# Editing a nanobody against PTS sugar transporter subunit IIA

Target, PTS sugar transporter subunit IIA from Lactobacillaceae: MTTKQHQVKKDKFQERLLTFFDSDNFVRSTNLNDINQIFDTVSYNFERQGVVQSDFKKRLYQREKMSSTAFGRIAIPYSLDISAQKSKGFIIINPHGIKWSDNNEVYLVIALAIDPNNKQLFREVFDELSDVVTDINNVTELIKCKNYSEFIVKLVELL

Starting nanobody (VHH): EVQLVESGGGLVQTGDSLRLSCAASGSTIRAKQMAWFRQAPGKQRELVARVIGKDFIDYADFAKVRFTISRDTAKQTVYLQMSSLRPEDTAVYYCAVLQDLTFYWGQGTQVTVSS

The site spans the target's helix from Phe122 to Asp131, nearby Arg63 and Met66, and loop residues including Ser68, Phe71 and Tyr78. All three CDRs of the binder reach it. Numbering is sequential along each chain and follows no antibody scheme. Every structure and outcome here is a computational prediction, with no assay behind it.

## Round 1: Gln33Glu

The binder's Gln33, in CDR1, only grazes target Ser67. With glutamate there, the design is predicted to bind far more weakly, and the edit is dropped. Glu33 makes faint contact with target Arg63 and Ser67, while binder Asp100 loses its salt bridge to target Arg123. That loss may contribute, but the local contacts do not explain so large a decline.

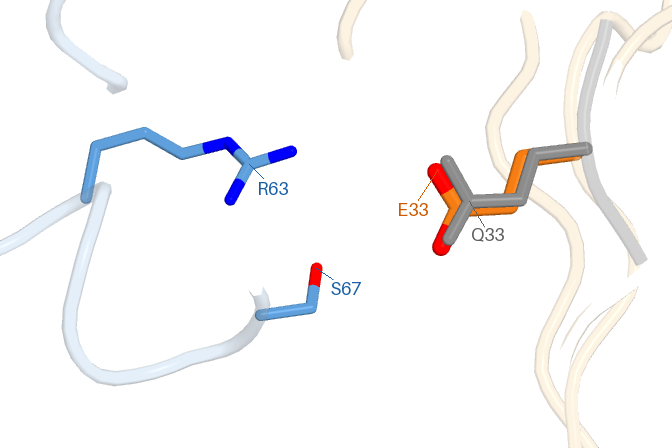
Gln33Glu beside target Arg63 and Ser67, with the old side chain gray, the new one orange and target residues blue. Only one of the repeated predictions is pictured each time, with dashes for its possible hydrogen bonds; the text counts only contacts that most of the models share.

## Round 2: Arg30Lys

Arg30 in CDR1 forms a salt bridge with target Asp127 but sits near the like charge of target Arg123. Lysine leaves the score about level, so the starting design stays. Lys30 keeps the salt bridge without the close approach to Arg123, which suggests that the repulsion costs little.

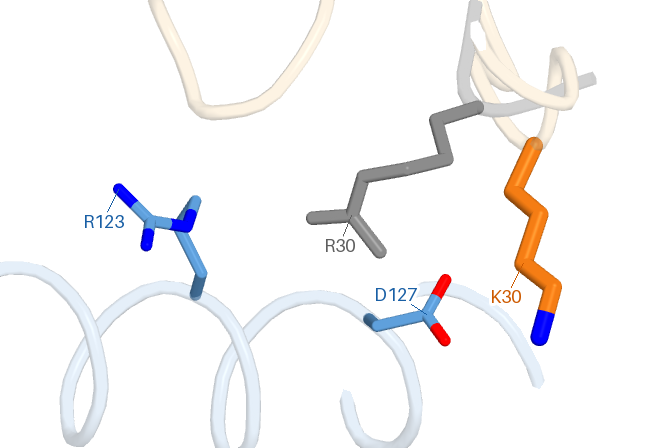
Arg30Lys with target Arg123 and Asp127.

## Round 3: Phe56Val

Phe56 in CDR2 rests against target Phe71 and Gly72. The valine variant is far inferior by the score and is set aside. It cannot be placed reliably on the target, so its contacts are unknown. A short, branched side chain probably cannot cover this loop as a flat ring does.

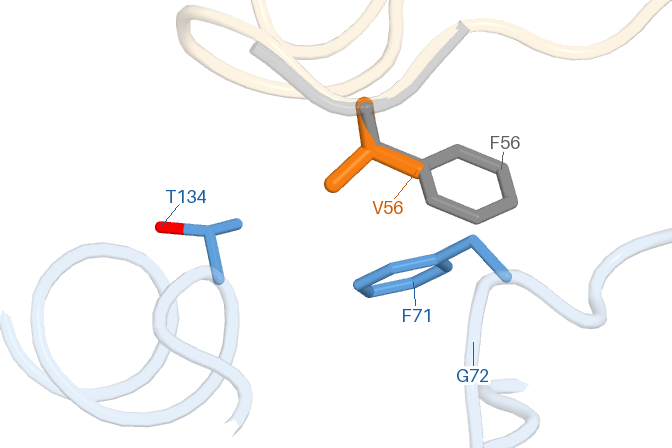
Phe56Val laid onto the earlier design's pose, with target Phe71, Gly72 and Thr134.

## Round 4: Leu101Asn

Leu101 in CDR3 nestles among target Tyr78, Phe122 and Phe126. Predicted binding is much weaker with asparagine, and leucine stays. No dependable binding arrangement emerges. The two side chains are similar in size, so the likely problem is burying a polar amide among aromatic rings.

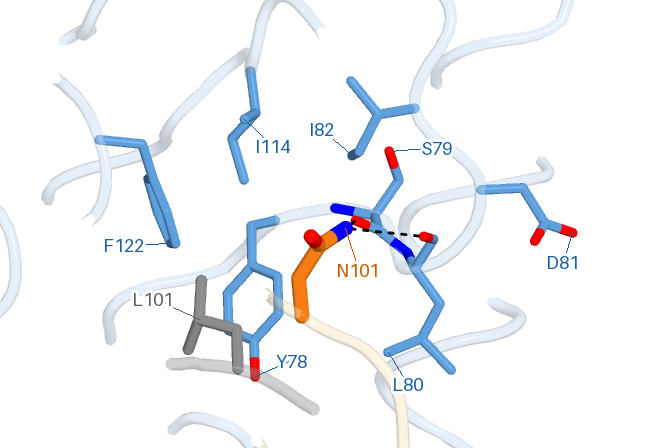
Leu101Asn amid target residues including Tyr78, Leu80, Ile82 and Phe122.

## Round 5: Arg30Lys/Lys32Phe/Ile52Val

In CDR1, Arg30 pairs with target Asp127, while Lys32 lies against target Ser130 and forms a salt bridge with Asp131. Ile52 in CDR2 contacts target Phe71. The combination is superior by the score and becomes the best design so far.

Phe32 gives up the salt bridge but meets target Phe71, Phe126, Ser130 and Thr134. Lys30 only brushes Asp127, and Val52 still contacts Phe71. A ring buried between the target's loop and helix plausibly outweighs an exposed ion pair, although no edit is isolated as the cause.

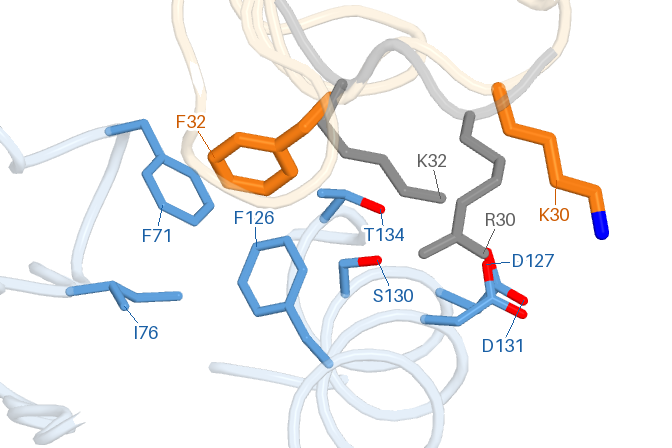
Lys32Phe and Arg30Lys, with target residues including Phe71, Phe126, Asp127 and Ser130.

## Round 6: Phe32Gln/Phe56Thr/Asp100Pro/Leu101Ile

Binder Phe32 and Phe56 both touch target Phe71, Asp100 leans on target Arg123, and Leu101 occupies the target's aromatic patch. The variant is predicted to bind far more weakly than the best design so far and is discarded. Its position on the target is uncertain. Losing both rings is a likely cause, and proline may also distort CDR3.

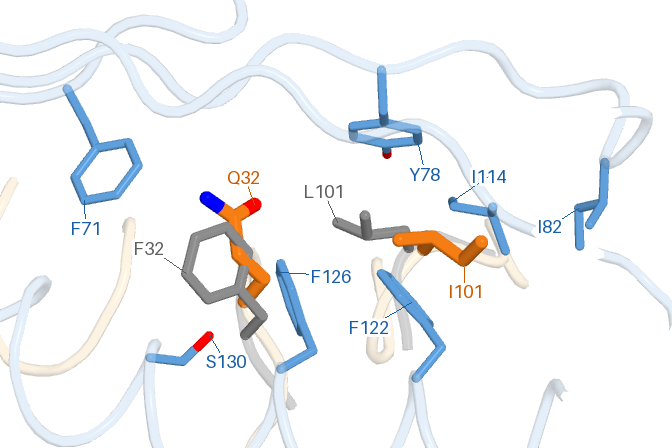
Leu101Ile and Phe32Gln, with target residues including Phe71, Tyr78, Phe122 and Phe126.

## Round 7: Arg50Leu

Arg50 in CDR2 hydrogen-bonds to the backbone of target Ser68 and Ala70. By the score, leucine is greatly inferior, so arginine is retained. The modelled complex is too uncertain to read. Leucine's side chain cannot donate hydrogen bonds, so the edit probably removes an anchor on the target loop.

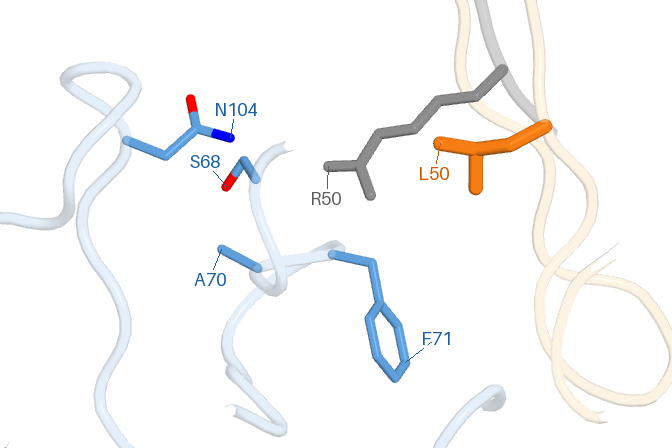
Arg50Leu with target Ser68, Ala70, Phe71 and Asn104.

## Round 8: Phe56Trp/Asp100Trp/Leu101Ile

Binder Phe56 covers target Phe71 and Gly72, Asp100 touches target Arg123, and Leu101 meets target Tyr78, Phe122 and Phe126. Predicted binding is essentially unchanged, and the edits are not kept.

Trp56 holds the same loop contacts. Trp100 spreads over target Phe122, Arg123, Phe126 and Asp127, hydrogen-bonding to the last. Ile101 trades Phe126 for target Ile82 and Ile114. These positions seem to accept other aromatic or hydrophobic shapes, though gains and losses could be cancelling.

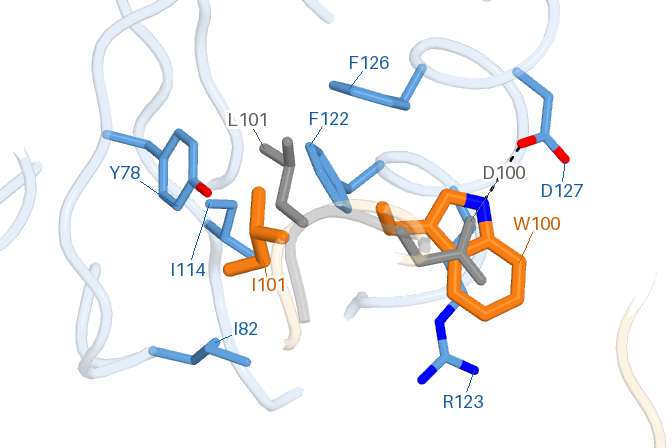
Leu101Ile and Asp100Trp, with target residues including Tyr78, Ile82, Phe122 and Asp127.

## Round 9: Lys30Arg/Phe32Lys/Phe56Tyr/Leu101Gly

Binder Lys30 skims target Asp127, while Phe32, Phe56 and Leu101 cover the target's aromatic surface. This set is far inferior by the score and goes no further.

Lys32 forms salt bridges with target Asp127 and Asp131 but leaves Phe71 and Phe126. Gly101 hardly reaches the target. Arg30 remains peripheral, Tyr56 adds a hydrogen bond to the backbone of target Gly72, and binder Trp105 gains contact with target Met66. The additions apparently cannot repay the lost hydrophobic burial.

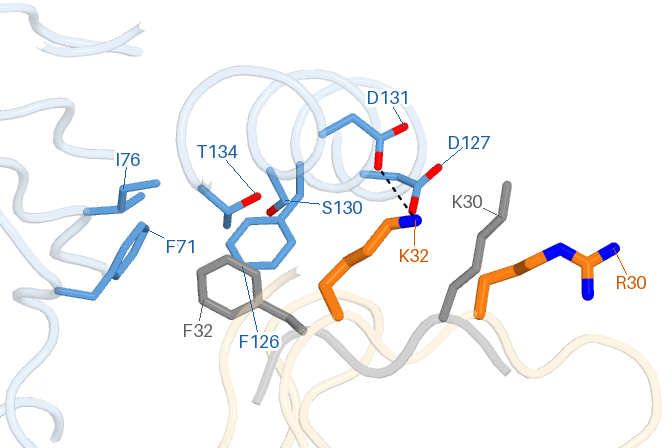
Phe32Lys and Lys30Arg, with target residues including Phe71, Phe126, Asp127 and Asp131.

## Round 10: Thr102Glu

Thr102 in CDR3 has no lasting contact with the target. The glutamate variant is predicted to bind more tightly, and the edit is carried forward.

Glu102 lies against target Ile82 and forms a salt bridge with Lys119. Its length and charge probably let it reach a partner unavailable to threonine. Elsewhere, binder Lys30 gains a hydrogen bond to the backbone of target Asp127, while Arg50 and Phe103 settle against target Ser68 and Leu80, respectively.

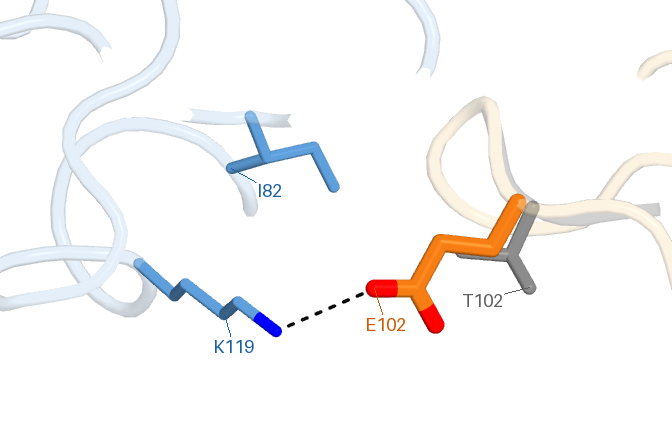
Thr102Glu with target Ile82 and Lys119.

## Round 11: Phe32Tyr/Arg50Tyr/Val52Met/Leu98Met

Binder Phe32 and Val52 contact target Phe71, Arg50 holds the target loop's backbone, and Leu98 in CDR3 lightly touches target Arg63 and Tyr78. Predicted binding weakens sharply, and the round 10 design stands. No trustworthy placement is found. Losing Arg50 could be enough, as in round 7, though the larger residues at 32 and 52 may also crowd Phe71.

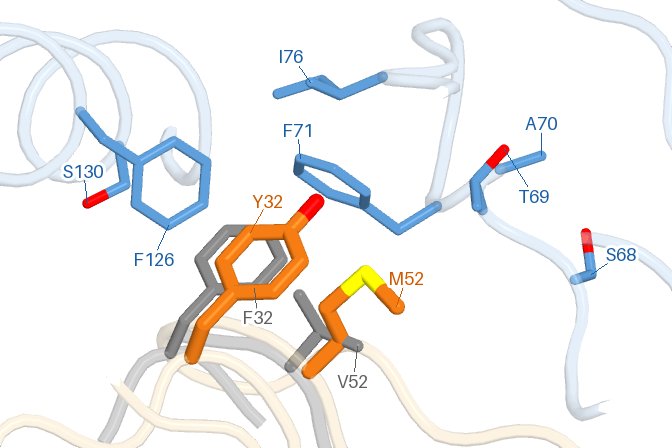
Phe32Tyr and Val52Met, with target residues including Ser68, Phe71 and Phe126.

## Round 12: Gln33Lys/Phe56Gln/Asp100Ala/Phe103Asp

Binder Gln33 is close to target Ser67, Phe56 covers target Phe71, and Asp100 pairs with target Arg123. Phe103 in CDR3 rests on target Arg63, Met66 and Leu80. The result is far inferior by the score and is rejected. Its binding mode is unresolved. Replacing two contacting rings with polar groups probably hurts, but the edits' shares cannot be separated.

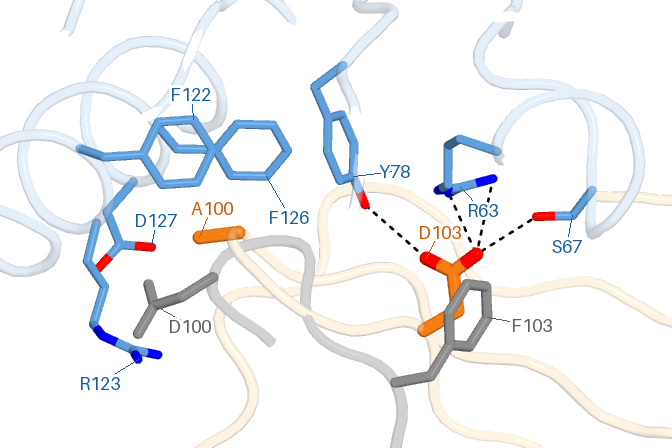
Phe103Asp and Asp100Ala, with target residues including Arg63, Tyr78 and Arg123.

## Round 13: Phe56Tyr/Leu98Val/Asp100Tyr

Binder Phe56 sits on the target loop, Leu98 is marginal to the interface, and Asp100 has its salt bridge with target Arg123. The score hardly moves, leaving the best design so far in place.

Tyr56 preserves the loop contacts, and Val98 grazes target Tyr78. Tyr100 lies along target Phe122, Arg123, Phe126 and Asp127, with a hydrogen bond to Asp127. Losing the salt bridge or shortening residue 98 may offset this broader contact.

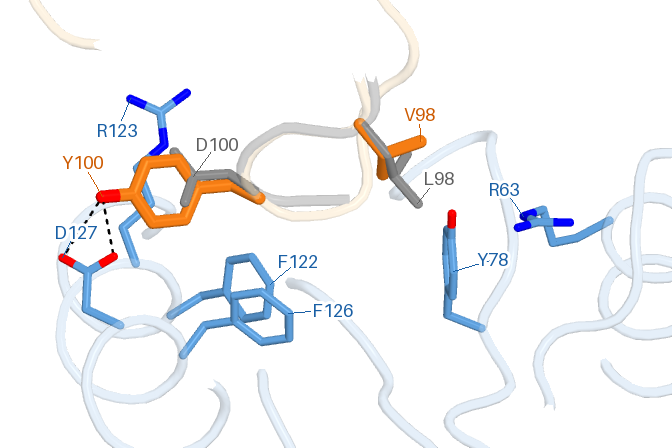
Asp100Tyr and Leu98Val, with target residues including Tyr78, Arg123 and Asp127.

## Round 14: Phe56Tyr

Binder Phe56, against target Phe71 and Gly72, now changes alone. The variant is predicted to bind about as tightly and is not adopted. Tyr56 touches the same residues, suggesting that the ring matters and the hydroxyl adds little.

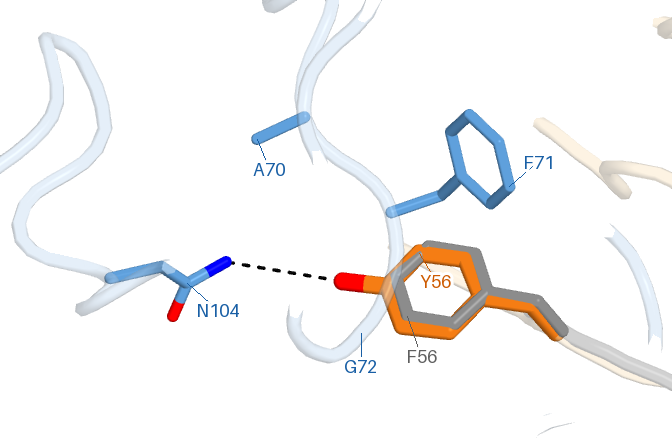
Phe56Tyr with target Ala70, Phe71, Gly72 and Asn104.

## Round 15: Phe32Lys/Phe56Tyr/Leu98Pro/Asp100Tyr

Binder Phe32 spans target Phe71 and Phe126, Phe56 covers the loop, Leu98 brushes target Arg63 and Tyr78, and Asp100 pairs with target Arg123. By the score this design is much inferior, so none of it is kept.

Lys32 pairs with target Asp131 but loses the aromatic contacts, Pro98 makes no persistent contact, and binder Lys30 lets go of target Asp127. Tyr100 lies along the helix, Tyr56 hydrogen-bonds to target Asn104, and binder Leu101 gains target Ile82 and Ile114. Only Lys32 and Pro98 distinguish this variant from round 13, implicating the lost ring, a strained CDR3 backbone, or both.

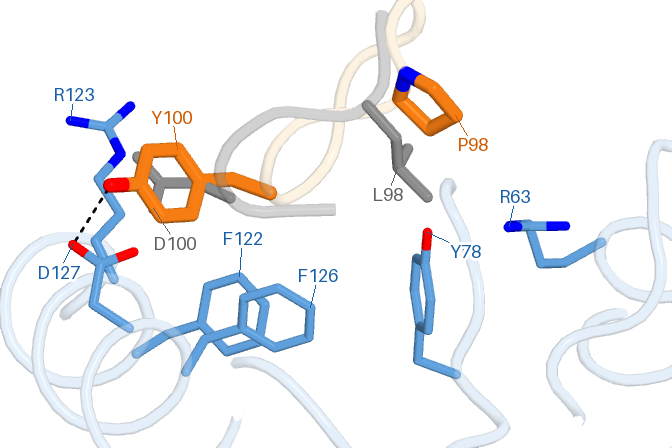
Asp100Tyr and Leu98Pro, with target residues including Arg63, Tyr78, Arg123 and Asp127.

## Round 16: Ala31Ile/Gln33Glu/Phe56Tyr/Asp100Tyr

In CDR1, Ala31 has no stable target contact and Gln33 grazes target Ser67. Binder Phe56 and Asp100 meet target Phe71 and Arg123, respectively. Tighter binding is predicted, and this becomes the best design so far.

Tyr100 again covers the helix and hydrogen-bonds to target Asp127, while binder Lys30 loses its salt bridge to that residue. Ile31, Glu33 and Tyr56 gain no new partners. Both tyrosines appear in round 13 without a net gain, and Gln33Glu alone is strongly unfavorable in round 1. The benefit therefore seems to depend on context, and the contacts do not reveal its source.

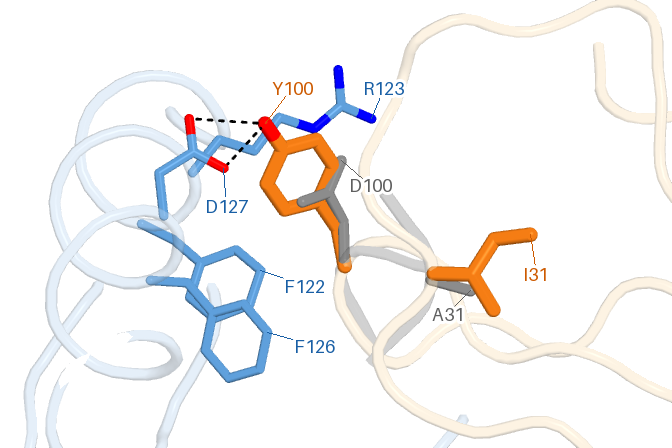
Asp100Tyr and Ala31Ile, with target Phe122, Arg123, Phe126 and Asp127.

## Round 17: Tyr100Arg

Binder Tyr100 contacts target Phe122, Arg123, Phe126 and Asp127. Arginine is roughly equal by the score, so tyrosine remains. Arg100 forms a salt bridge with Asp127 and lies against Arg123 despite their like charges. The ion pair may compensate for the lost aromatic contact.

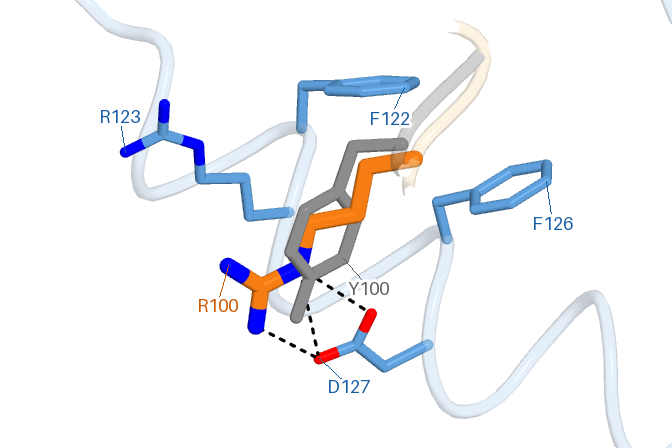
Tyr100Arg with target Phe122, Arg123, Phe126 and Asp127.

## The resulting design and what the predictions favor

The round 16 design is the best overall and is predicted to bind far more tightly than the start, with a confidently modelled interface. It carries Arg30Lys/Ala31Ile/Lys32Phe/Gln33Glu/Ile52Val/Phe56Tyr/Asp100Tyr/Thr102Glu.

Final sequence: EVQLVESGGGLVQTGDSLRLSCAASGSTIKIFEMAWFRQAPGKQRELVARVVGKDYIDYADFAKVRFTISRDTAKQTVYLQMSSLRPEDTAVYYCAVLQYLEFYWGQGTQVTVSS

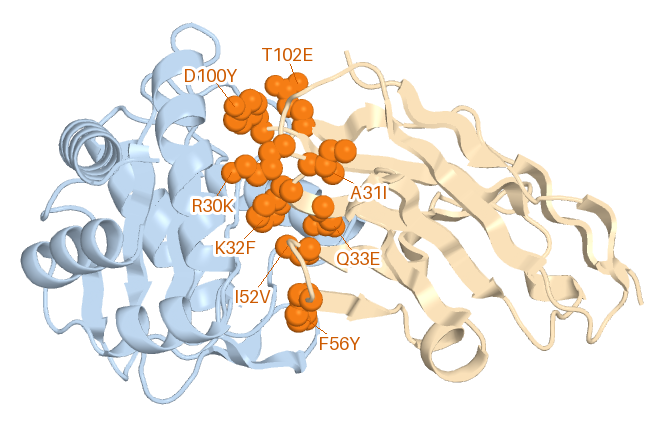
The whole final complex, with the target pale blue, the binder pale orange and side chains that differ from the start as orange spheres.

The predictions favor hydrophobic cover for the target's aromatic residues. On the binder, that means phenylalanine at 32 between target Phe71 and Phe126, an aromatic ring at 56 over target Phe71 and Gly72, and leucine, or perhaps isoleucine, at 101 against target Tyr78 and Phe122. Binder Phe103 extends the cover to target Met66 and Leu80, though it is never edited alone.

Around this core, they favor binder Arg50 for hydrogen bonds to the target loop's backbone and Glu102 for a salt bridge to target Lys119. Binder position 100 is permissive, accommodating aspartate, arginine or a large aromatic residue.

They disfavor a small aliphatic residue at 56, a polar one at 101, and removal of Arg50. Combinations that put lysine or glutamine at 32, or glycine at 101, also fare badly. On this target, a salt bridge appears most useful when it is added at the rim and the hydrophobic core stays intact.